Substitutions in a nanobody against UPF0201 protein ENN54_02605

The target was UPF0201 protein ENN54_02605 from Candidatus Thermoplasmatota, possibly a single domain of it.

Target sequence: MEVSISAPVSATEDPERVKSAICNLFPEAAVQAHPDRLEASAHSLDMFRELLKKQQIRDTARQVLRHARRDHHLAFALNKQAAYAGAVNFAVVGHPLGVIQVTVEAEDPEALIDWLTEI

Starting nanobody, numbered sequentially along the chain: QVQLQESGGGLVQSGGSLRLSCAASRNISSFQAMGWYRQAPGNQRELVASITRIGIILYVDSVKGRFTISRDIAENTVYLQMNSLNPEDTAVYYCKGIGWEGWTQNVYWGKGTQVTVSS

Here is the predicted structure of the unmutated complex.
């Protein structure tokens, strides 16, 4: 499983806070800074799954992820402010400061969704 | 440079308890995550428990309800309380830390402590 994470860093944002937002949800991710964004990679969603469970949002996550599923990947967006506070909140496109974009490469995305959202 | 030193391992009868300690040479409040891993002979090293900077905890299913991870930031120490031990818990237990020095991610491992559970 390959997890790719990207988040823009605007001129008015603190890149350290954007890094903290990513690492709060993906604590083992390797993060690289670029002039206008952070990129990160991880190989596990274990902590993300635990956050969905603890926040009791697995039903909502299932609905969002099923609409985001493609043949060999999932692509979804997370709210930066919620992530900085250590919470998962699925974001909509068009947020002024952008979103945390997540792409997960998987051989069986449907099985991955079931695993992530299993009670 | 960060050094991690485990202690508290030993021989215990089935059903017994042990408390492992991992003392860090630097402030653990800055670690993105810390955790315990274990390795039995002939097996790969596996996660046992992890705790993140913001206090989110993950356990592997086989230890849930029996093991408790905690930390004491003032003492720069992470603990693993292991209750209801069984022979399948026999392994070398390693402390792991993930920290940042600026924008460079570092992964630190302790040297390990042996836990042996007799039947």
């Amino acid at each position: 499983m390959e997890v790719s994470i990207s988040a823009p860093v605007s001129a008015t944002e603190d890149p350290e806070r954007v890094k903290s937002a990513i690492c709060n949800l993906f604590p083992e991710a390797a993060v690289q800074a670029h002039p206008d964004r952070l990129e990160a990679s991880a190989h596990s969603l274990d902590m993300f799954r635990e956050l969905l469970k603890k926040q009791q949002i697995r039903d909502t996550a299932r609905q969002v992820l099923r609409h985001a599923r493609r043949d060999h990947h999932l692509a979804f967006a997370l709210n930066k402010q919620a992530a900085y506070a250590g919470a998962v909140n699925f974001a909509v496109v068009g947020h002024p400061l952008g979103v945390i974009q997540v792409t997960v490469e998987a051989e069986d995305p449907e099985a991955l969704i079931d695993w992530l959202t299993e009670i | 440079q960060v050094q991690l030193q485990e202690s508290g391992g030993g021989l215990v009868q089935s059903g017994g308890s042990l408390r492992l300690s991992c003392a860090a040479s630097r402030n653990i409040s800055s670690f993105q995550a810390m955790g315990w891993y274990r390795q039995a002979p002939g097996n790969q090293r596996e996660l046992v428990a992890s705790i993140t900077r913001i206090g989110i905890i993950l356990y592997v299913d086989s230890v849930k309800g029996r093991f408790t991870i905690s930390r004491d930031i003032a003492e720069n120490t992470v603990y693993l309380q292991m209750n209801s031990l069984n022979p399948e818990d026999t392994a070398v237990y390693y402390c792991k830390g993930i920290g940042w020095e600026g924008w460079t991610q570092n992964v630190y491992w302790g040297k390990g402590t042996q836990v042996t559970v007799s039947s």

All structures and binding outcomes here are computed predictions, with no experimental measurements behind them.

1. The Q32M mutant's affinity was estimated to be far lower than that of the reference, at this stage the starting design. Gln32, in the binder's CDR1, had rested against the target's Cys23 and Pro27, but with methionine no reliable binding pose emerged. The two side chains are similar in length, so glutamine's polar amide may have been what mattered.

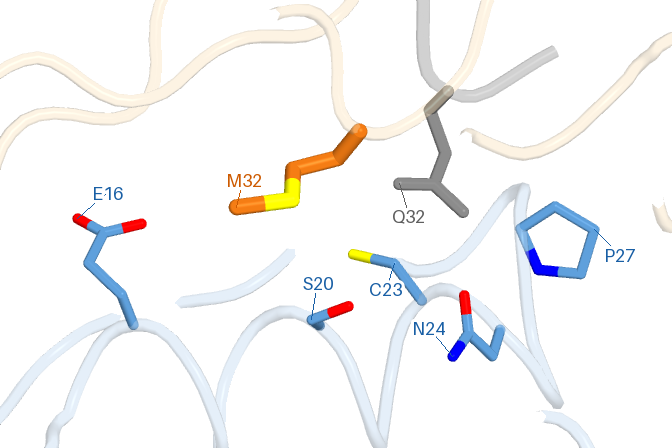
Q32M near the target's Cys23, Asn24 and Pro27, with the old side chain in gray, the new one in orange and target residues in blue. The close-ups each come from a single predicted structure, whose polar contacts are dashed; only those that persist from model to model count as bonds in the text.

2. Our model estimated that I54A greatly diminished binding. Ile54 in CDR2 had lain against Asn24 on a target helix, whereas alanine only grazed it. A lone methyl group was probably too short to fill the space.

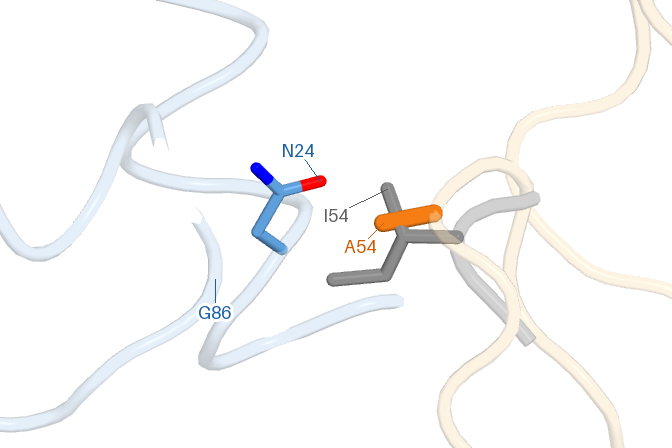
I54A with the target's Asn24 and Gly86.

3. L58V+K96I was predicted to be a strongly affinity-reducing change. Leu58 in CDR2 had leaned on the target's helical Asp46, Met47 and Glu50, while Lys96 in CDR3 had formed a salt bridge with the target's Glu28. The mutant could not be placed with confidence. Valine has less reach and isoleucine cannot pair with an acid, so either substitution could have been responsible.

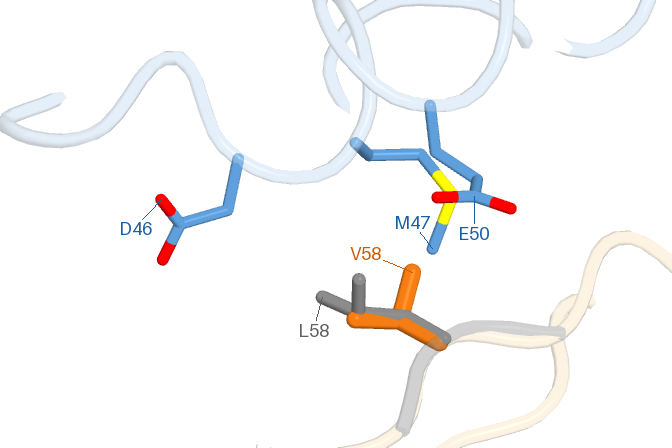
L58V, overlaid on the reference pose, with the target's Asp46, Met47 and Glu50.

4. According to the prediction, W100R made the binder far worse at holding the target. Trp100 in CDR3 had covered the target's Lys19 and Val31, and with arginine the pose became uncertain. A broad ring plausibly suited valine and the hydrocarbon stem of lysine better than a flexible side chain sharing lysine's charge.

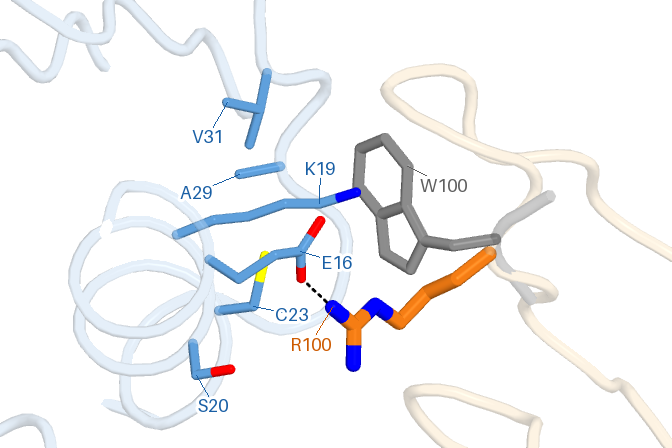
W100R with the target's Lys19, Cys23 and Val31.

5. The I56N mutant's affinity was estimated to be higher than that of the reference. Asn56 in CDR2 kept isoleucine's contacts with the target's Met47 and Leu51 and added a hydrogen bond to the backbone of Gly86, in a target loop. The binder's Gln32 also gained a hydrogen bond to the target's Asn24. The amide seemed to satisfy a polar group without sacrificing packing, and this mutant became the reference.

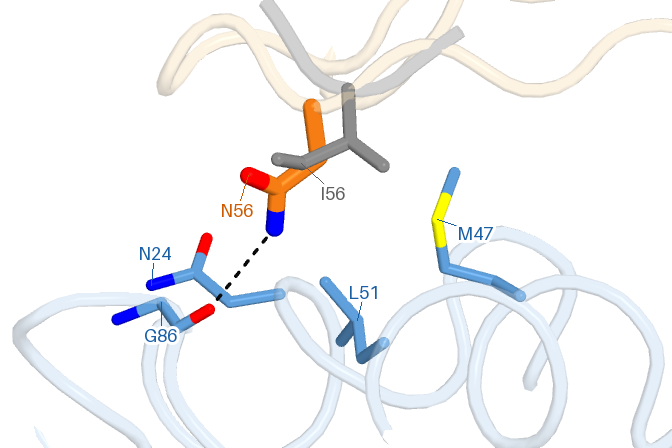
I56N with the target's Met47, Leu51 and Gly86.

6. Our model estimated that L58R+W100E sharply diminished binding. The binder's Leu58 had sat against the target's Asp46, Met47 and Glu50, and its Trp100 against Lys19 and Val31. No dependable pose remained, although each new charge looked complementary to its surroundings. Losing hydrophobic surface may have outweighed any attraction, but the two effects could not be separated.

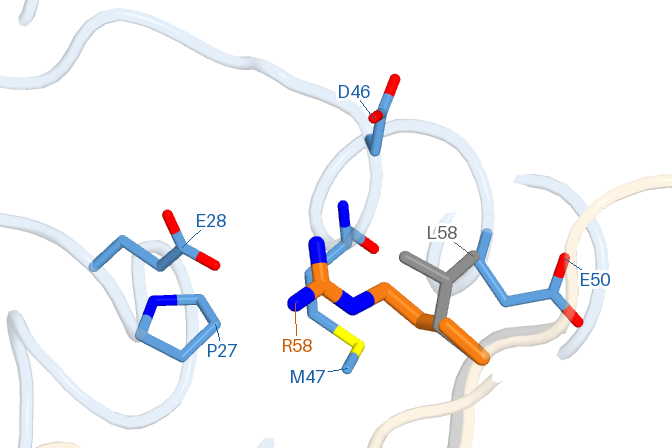
L58R, overlaid on the reference pose, with the target's Asp46, Met47 and Glu50.

7. Q32S+T52Y was predicted to be a heavily affinity-reducing change. The binder's Gln32 had hydrogen-bonded to the target's Asn24 and Cys23 backbone, and Thr52 in CDR2 had touched the target's Pro27. The model found no convincing arrangement for the mutant. Serine may have been too short, tyrosine too bulky, or both.

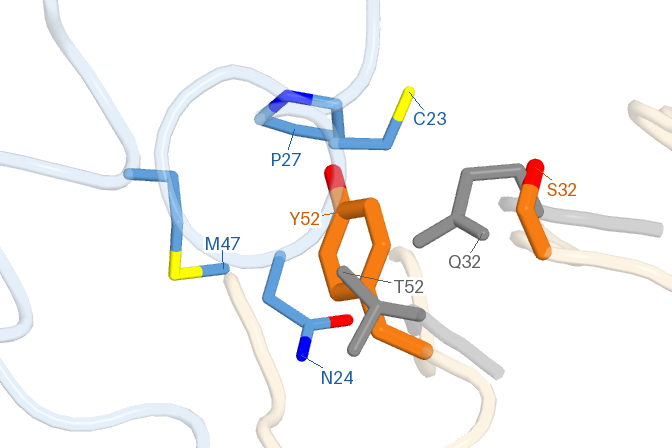
Q32S+T52Y with the target's Cys23, Asn24 and Pro27.

8. According to the prediction, W103F made the binder much worse at holding the target. Trp103 in CDR3 had spanned the target's helical Pro15 and Lys19 and its strand residues Ala33 and Leu38; phenylalanine met only Ala33. New contacts arose elsewhere, but the binder's Gln32 lost its hydrogen bonds and its Ile54 left the target's Gly86. The smaller ring apparently let the interface shift.

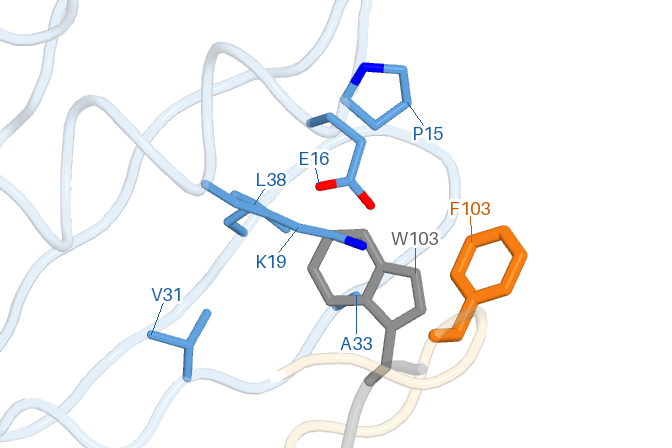
W103F with the target's Pro15, Lys19, Ala33 and Leu38.

9. The A33L+G99L mutant's affinity was estimated to exceed that of the reference. In CDR1, the binder's Ala33 had scarcely reached the target's Pro27, whereas leucine settled against Pro27 and Glu28. Position 99 in CDR3 made no lasting target contact with either residue. Nearby, the binder's Trp100 gained contact with the target's Cys23, and its Gly102 backbone hydrogen-bonded to the target's Lys19. Leu33 may have filled a gap and Leu99 may have shaped the loop, but neither was introduced alone. Both were carried into the new reference.

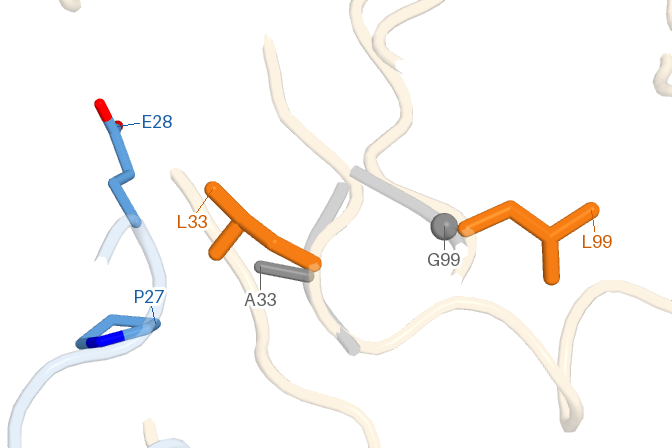
A33L+G99L with the target's Pro27 and Glu28.

10. Our model estimated that W103F, made on this new reference, diminished binding. Phenylalanine now kept the target's Pro15, Lys19, Ala33 and Leu38 and added Val31, but lost tryptophan's contact and hydrogen bond with Glu16. The penalty was milder than before, perhaps because more packing survived. Phenylalanine still lacked the indole's breadth and its NH donor.

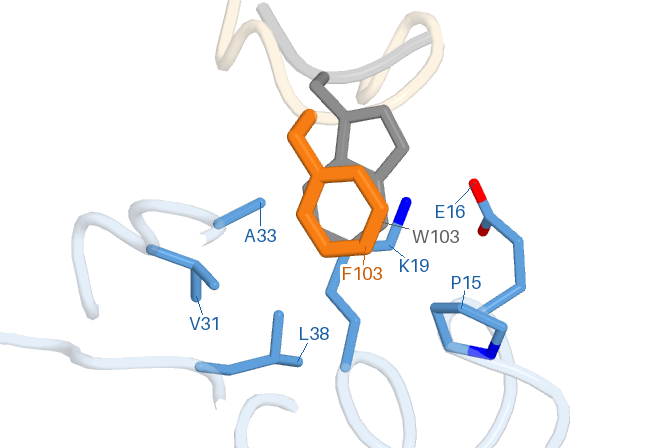
W103F with the target's Pro15, Glu16, Lys19, Val31, Ala33 and Leu38.

11. W103Y was predicted to be a strongly affinity-reducing change. Of the patch tryptophan had covered, tyrosine only brushed the target's Ala33. The binder's Gln32, Asn56 and Trp100 also lost contacts, with the target's Cys23 backbone, Leu51 and Cys23 respectively. Together with the phenylalanine mutants, this suggested that the site needed the shape of the fused rings, even when the replacement could hydrogen-bond.

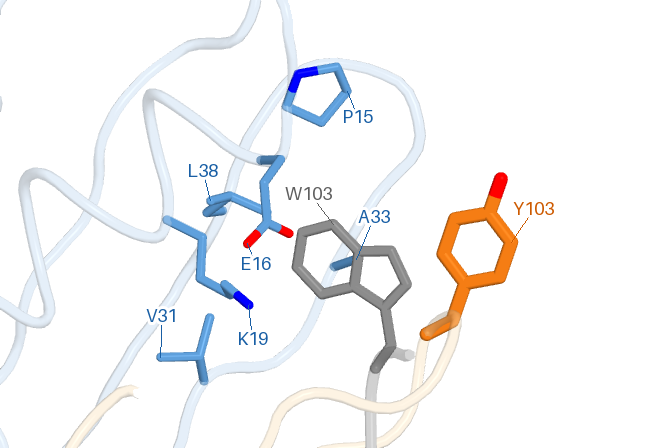
W103Y with the target's Pro15, Glu16, Lys19, Ala33 and Leu38.

12. According to the prediction, L33R made the binder far worse at holding the target. The binder's Leu33 had fitted against the target's Pro27 and Glu28, and arginine left no trustworthy pose. Despite the neighboring acid, the space probably suited a compact nonpolar group better than a long charged one.

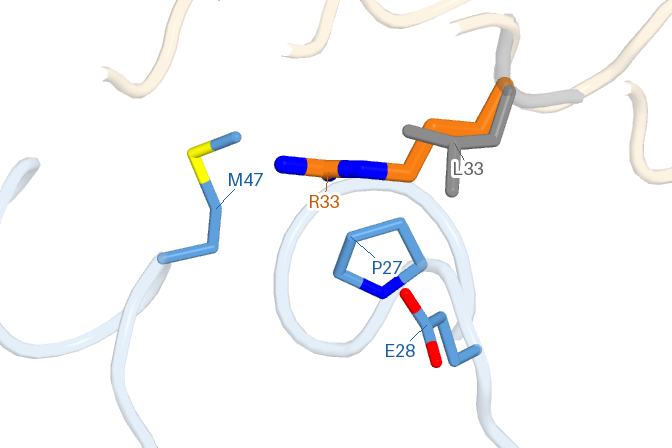
L33R, overlaid on the reference pose, with the target's Pro27 and Glu28.

13. The N56D+I98Y mutant's affinity was estimated to be far below that of the reference. The binder's Asp56 still touched the target's Met47 and Leu51 but lost the hydrogen bond to Gly86, possibly because aspartate lacks asparagine's donor group. Tyr98 in CDR3 kept isoleucine's contact with the target's Glu28 and added a hydrogen bond to it. However, the binder's framework Tyr37 lost its hydrogen bond to Glu28, its Lys96 lost the salt bridge there, and its framework Lys64 lost one with the target's Glu50. Tyr98 may have displaced better partners, though neither substitution was isolated.

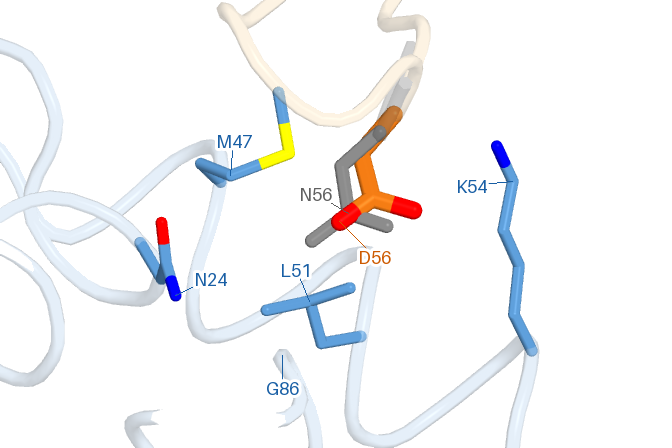
N56D with the target's Met47, Leu51 and Gly86.

14. Our model estimated that L33Y+Q105G greatly diminished binding. The binder's Leu33 had adjoined the target's Pro27 and Glu28, and Gln105 in CDR3 had hydrogen-bonded to the target's Ala29 backbone. The mutant's placement was unreliable. Tyrosine may have crowded the target loop, while glycine removed a bonding side chain and may have loosened CDR3.

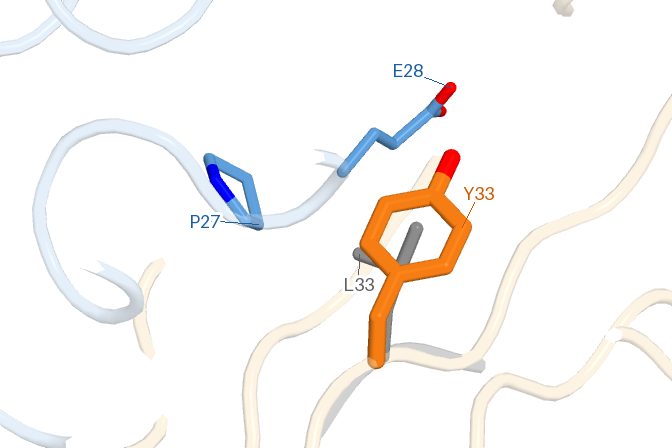
L33Y, overlaid on the reference pose, with the target's Pro27 and Glu28.

15. Q105I was predicted to be a severely affinity-reducing change. Isoleucine could not reproduce the hydrogen bond from the binder's Gln105 to the target's Ala29 backbone, and no credible pose was obtained. This position appeared to need a polar tip.

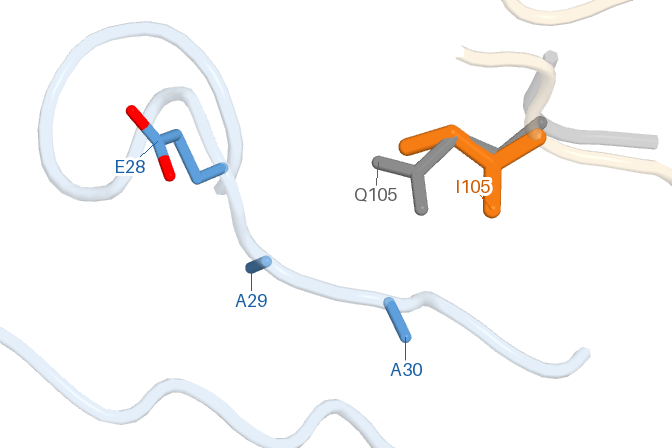
Q105I, overlaid on the reference pose, with the target's Glu28, Ala29 and Ala30.

16. According to the prediction, Q105K made the binder better at holding the target. Lysine exchanged glutamine's hydrogen bond to the target's Ala29 backbone for one to the Glu28 backbone. Unlike glycine or isoleucine, it retained a donor on a flexible arm, and its charge may have suited this acidic loop. The mutant became the reference.

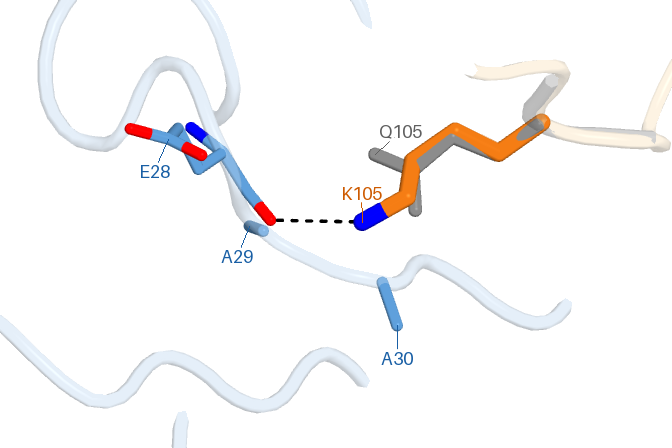
Q105K with the target's Glu28 and Ala29.

17. The S30D mutant's affinity was estimated to be close to that of the reference. Neither serine nor aspartate at this CDR1 position made a persistent target contact, which probably explained the indifference. The substitution was not kept.

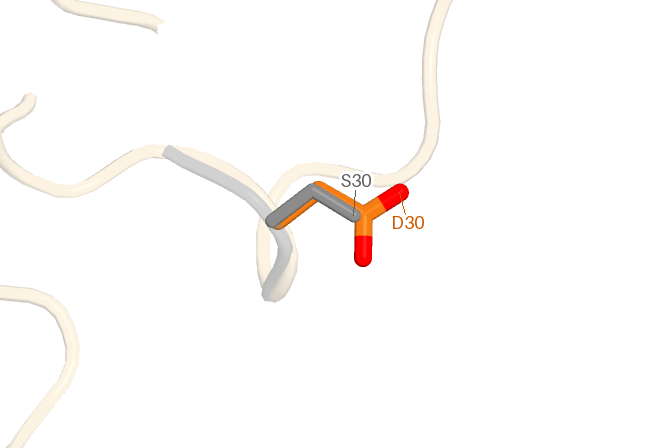
S30D, with no target residue near enough to be drawn.

The best design carried A33L+I56N+G99L+Q105K. It was predicted to bind far better than the starting nanobody, with a confidently modelled interface.

Final sequence: QVQLQESGGGLVQSGGSLRLSCAASRNISSFQLMGWYRQAPGNQRELVASITRIGNILYVDSVKGRFTISRDIAENTVYLQMNSLNPEDTAVYYCKGILWEGWTKNVYWGKGTQVTVSS

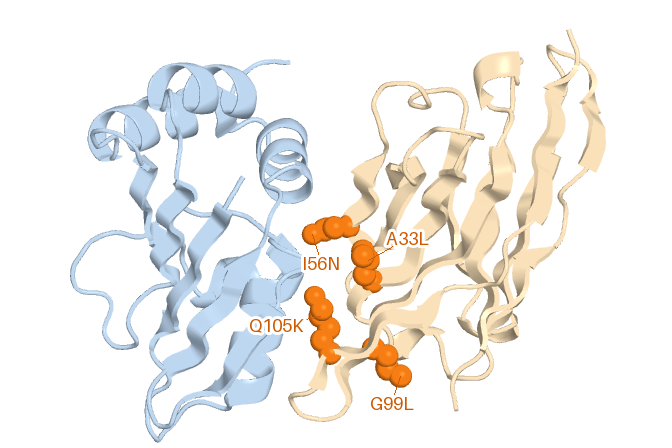
The final complex, with the target in pale blue, the binder in pale orange and the side chains that differ from the start as orange spheres.

The predictions favored a binder that surrounded the target's Pro27 and Glu28 loop. On the binder, this meant a medium-sized hydrophobic residue at 33, where leucine arrived together with Leu99, and a long positive donor at 105. Tyr37, Lys96 and Ile98 engaged the target's Glu28, and Thr52 met its Pro27. Tryptophans were favored at binder positions 100 and 103, covering the target surface around Lys19, Val31, Ala33 and Leu38.

Along the target's helices, the predictions favored neutral amides at binder positions 32 and 56, bonding to the backbones of the target's Cys23 and Gly86 respectively. They also favored a substantial aliphatic side chain at 54, beside the target's Asn24, and the best design retained Leu58 against the target's Met47.

The predictions disfavored shrinking binder residues 54 or 103, putting arginine at 33 or 100, and placing nonpolar side chains at 32 or 105. Changes at 52, 58, 96 and 98 were tried only in pairs, so their individual requirements remained less certain.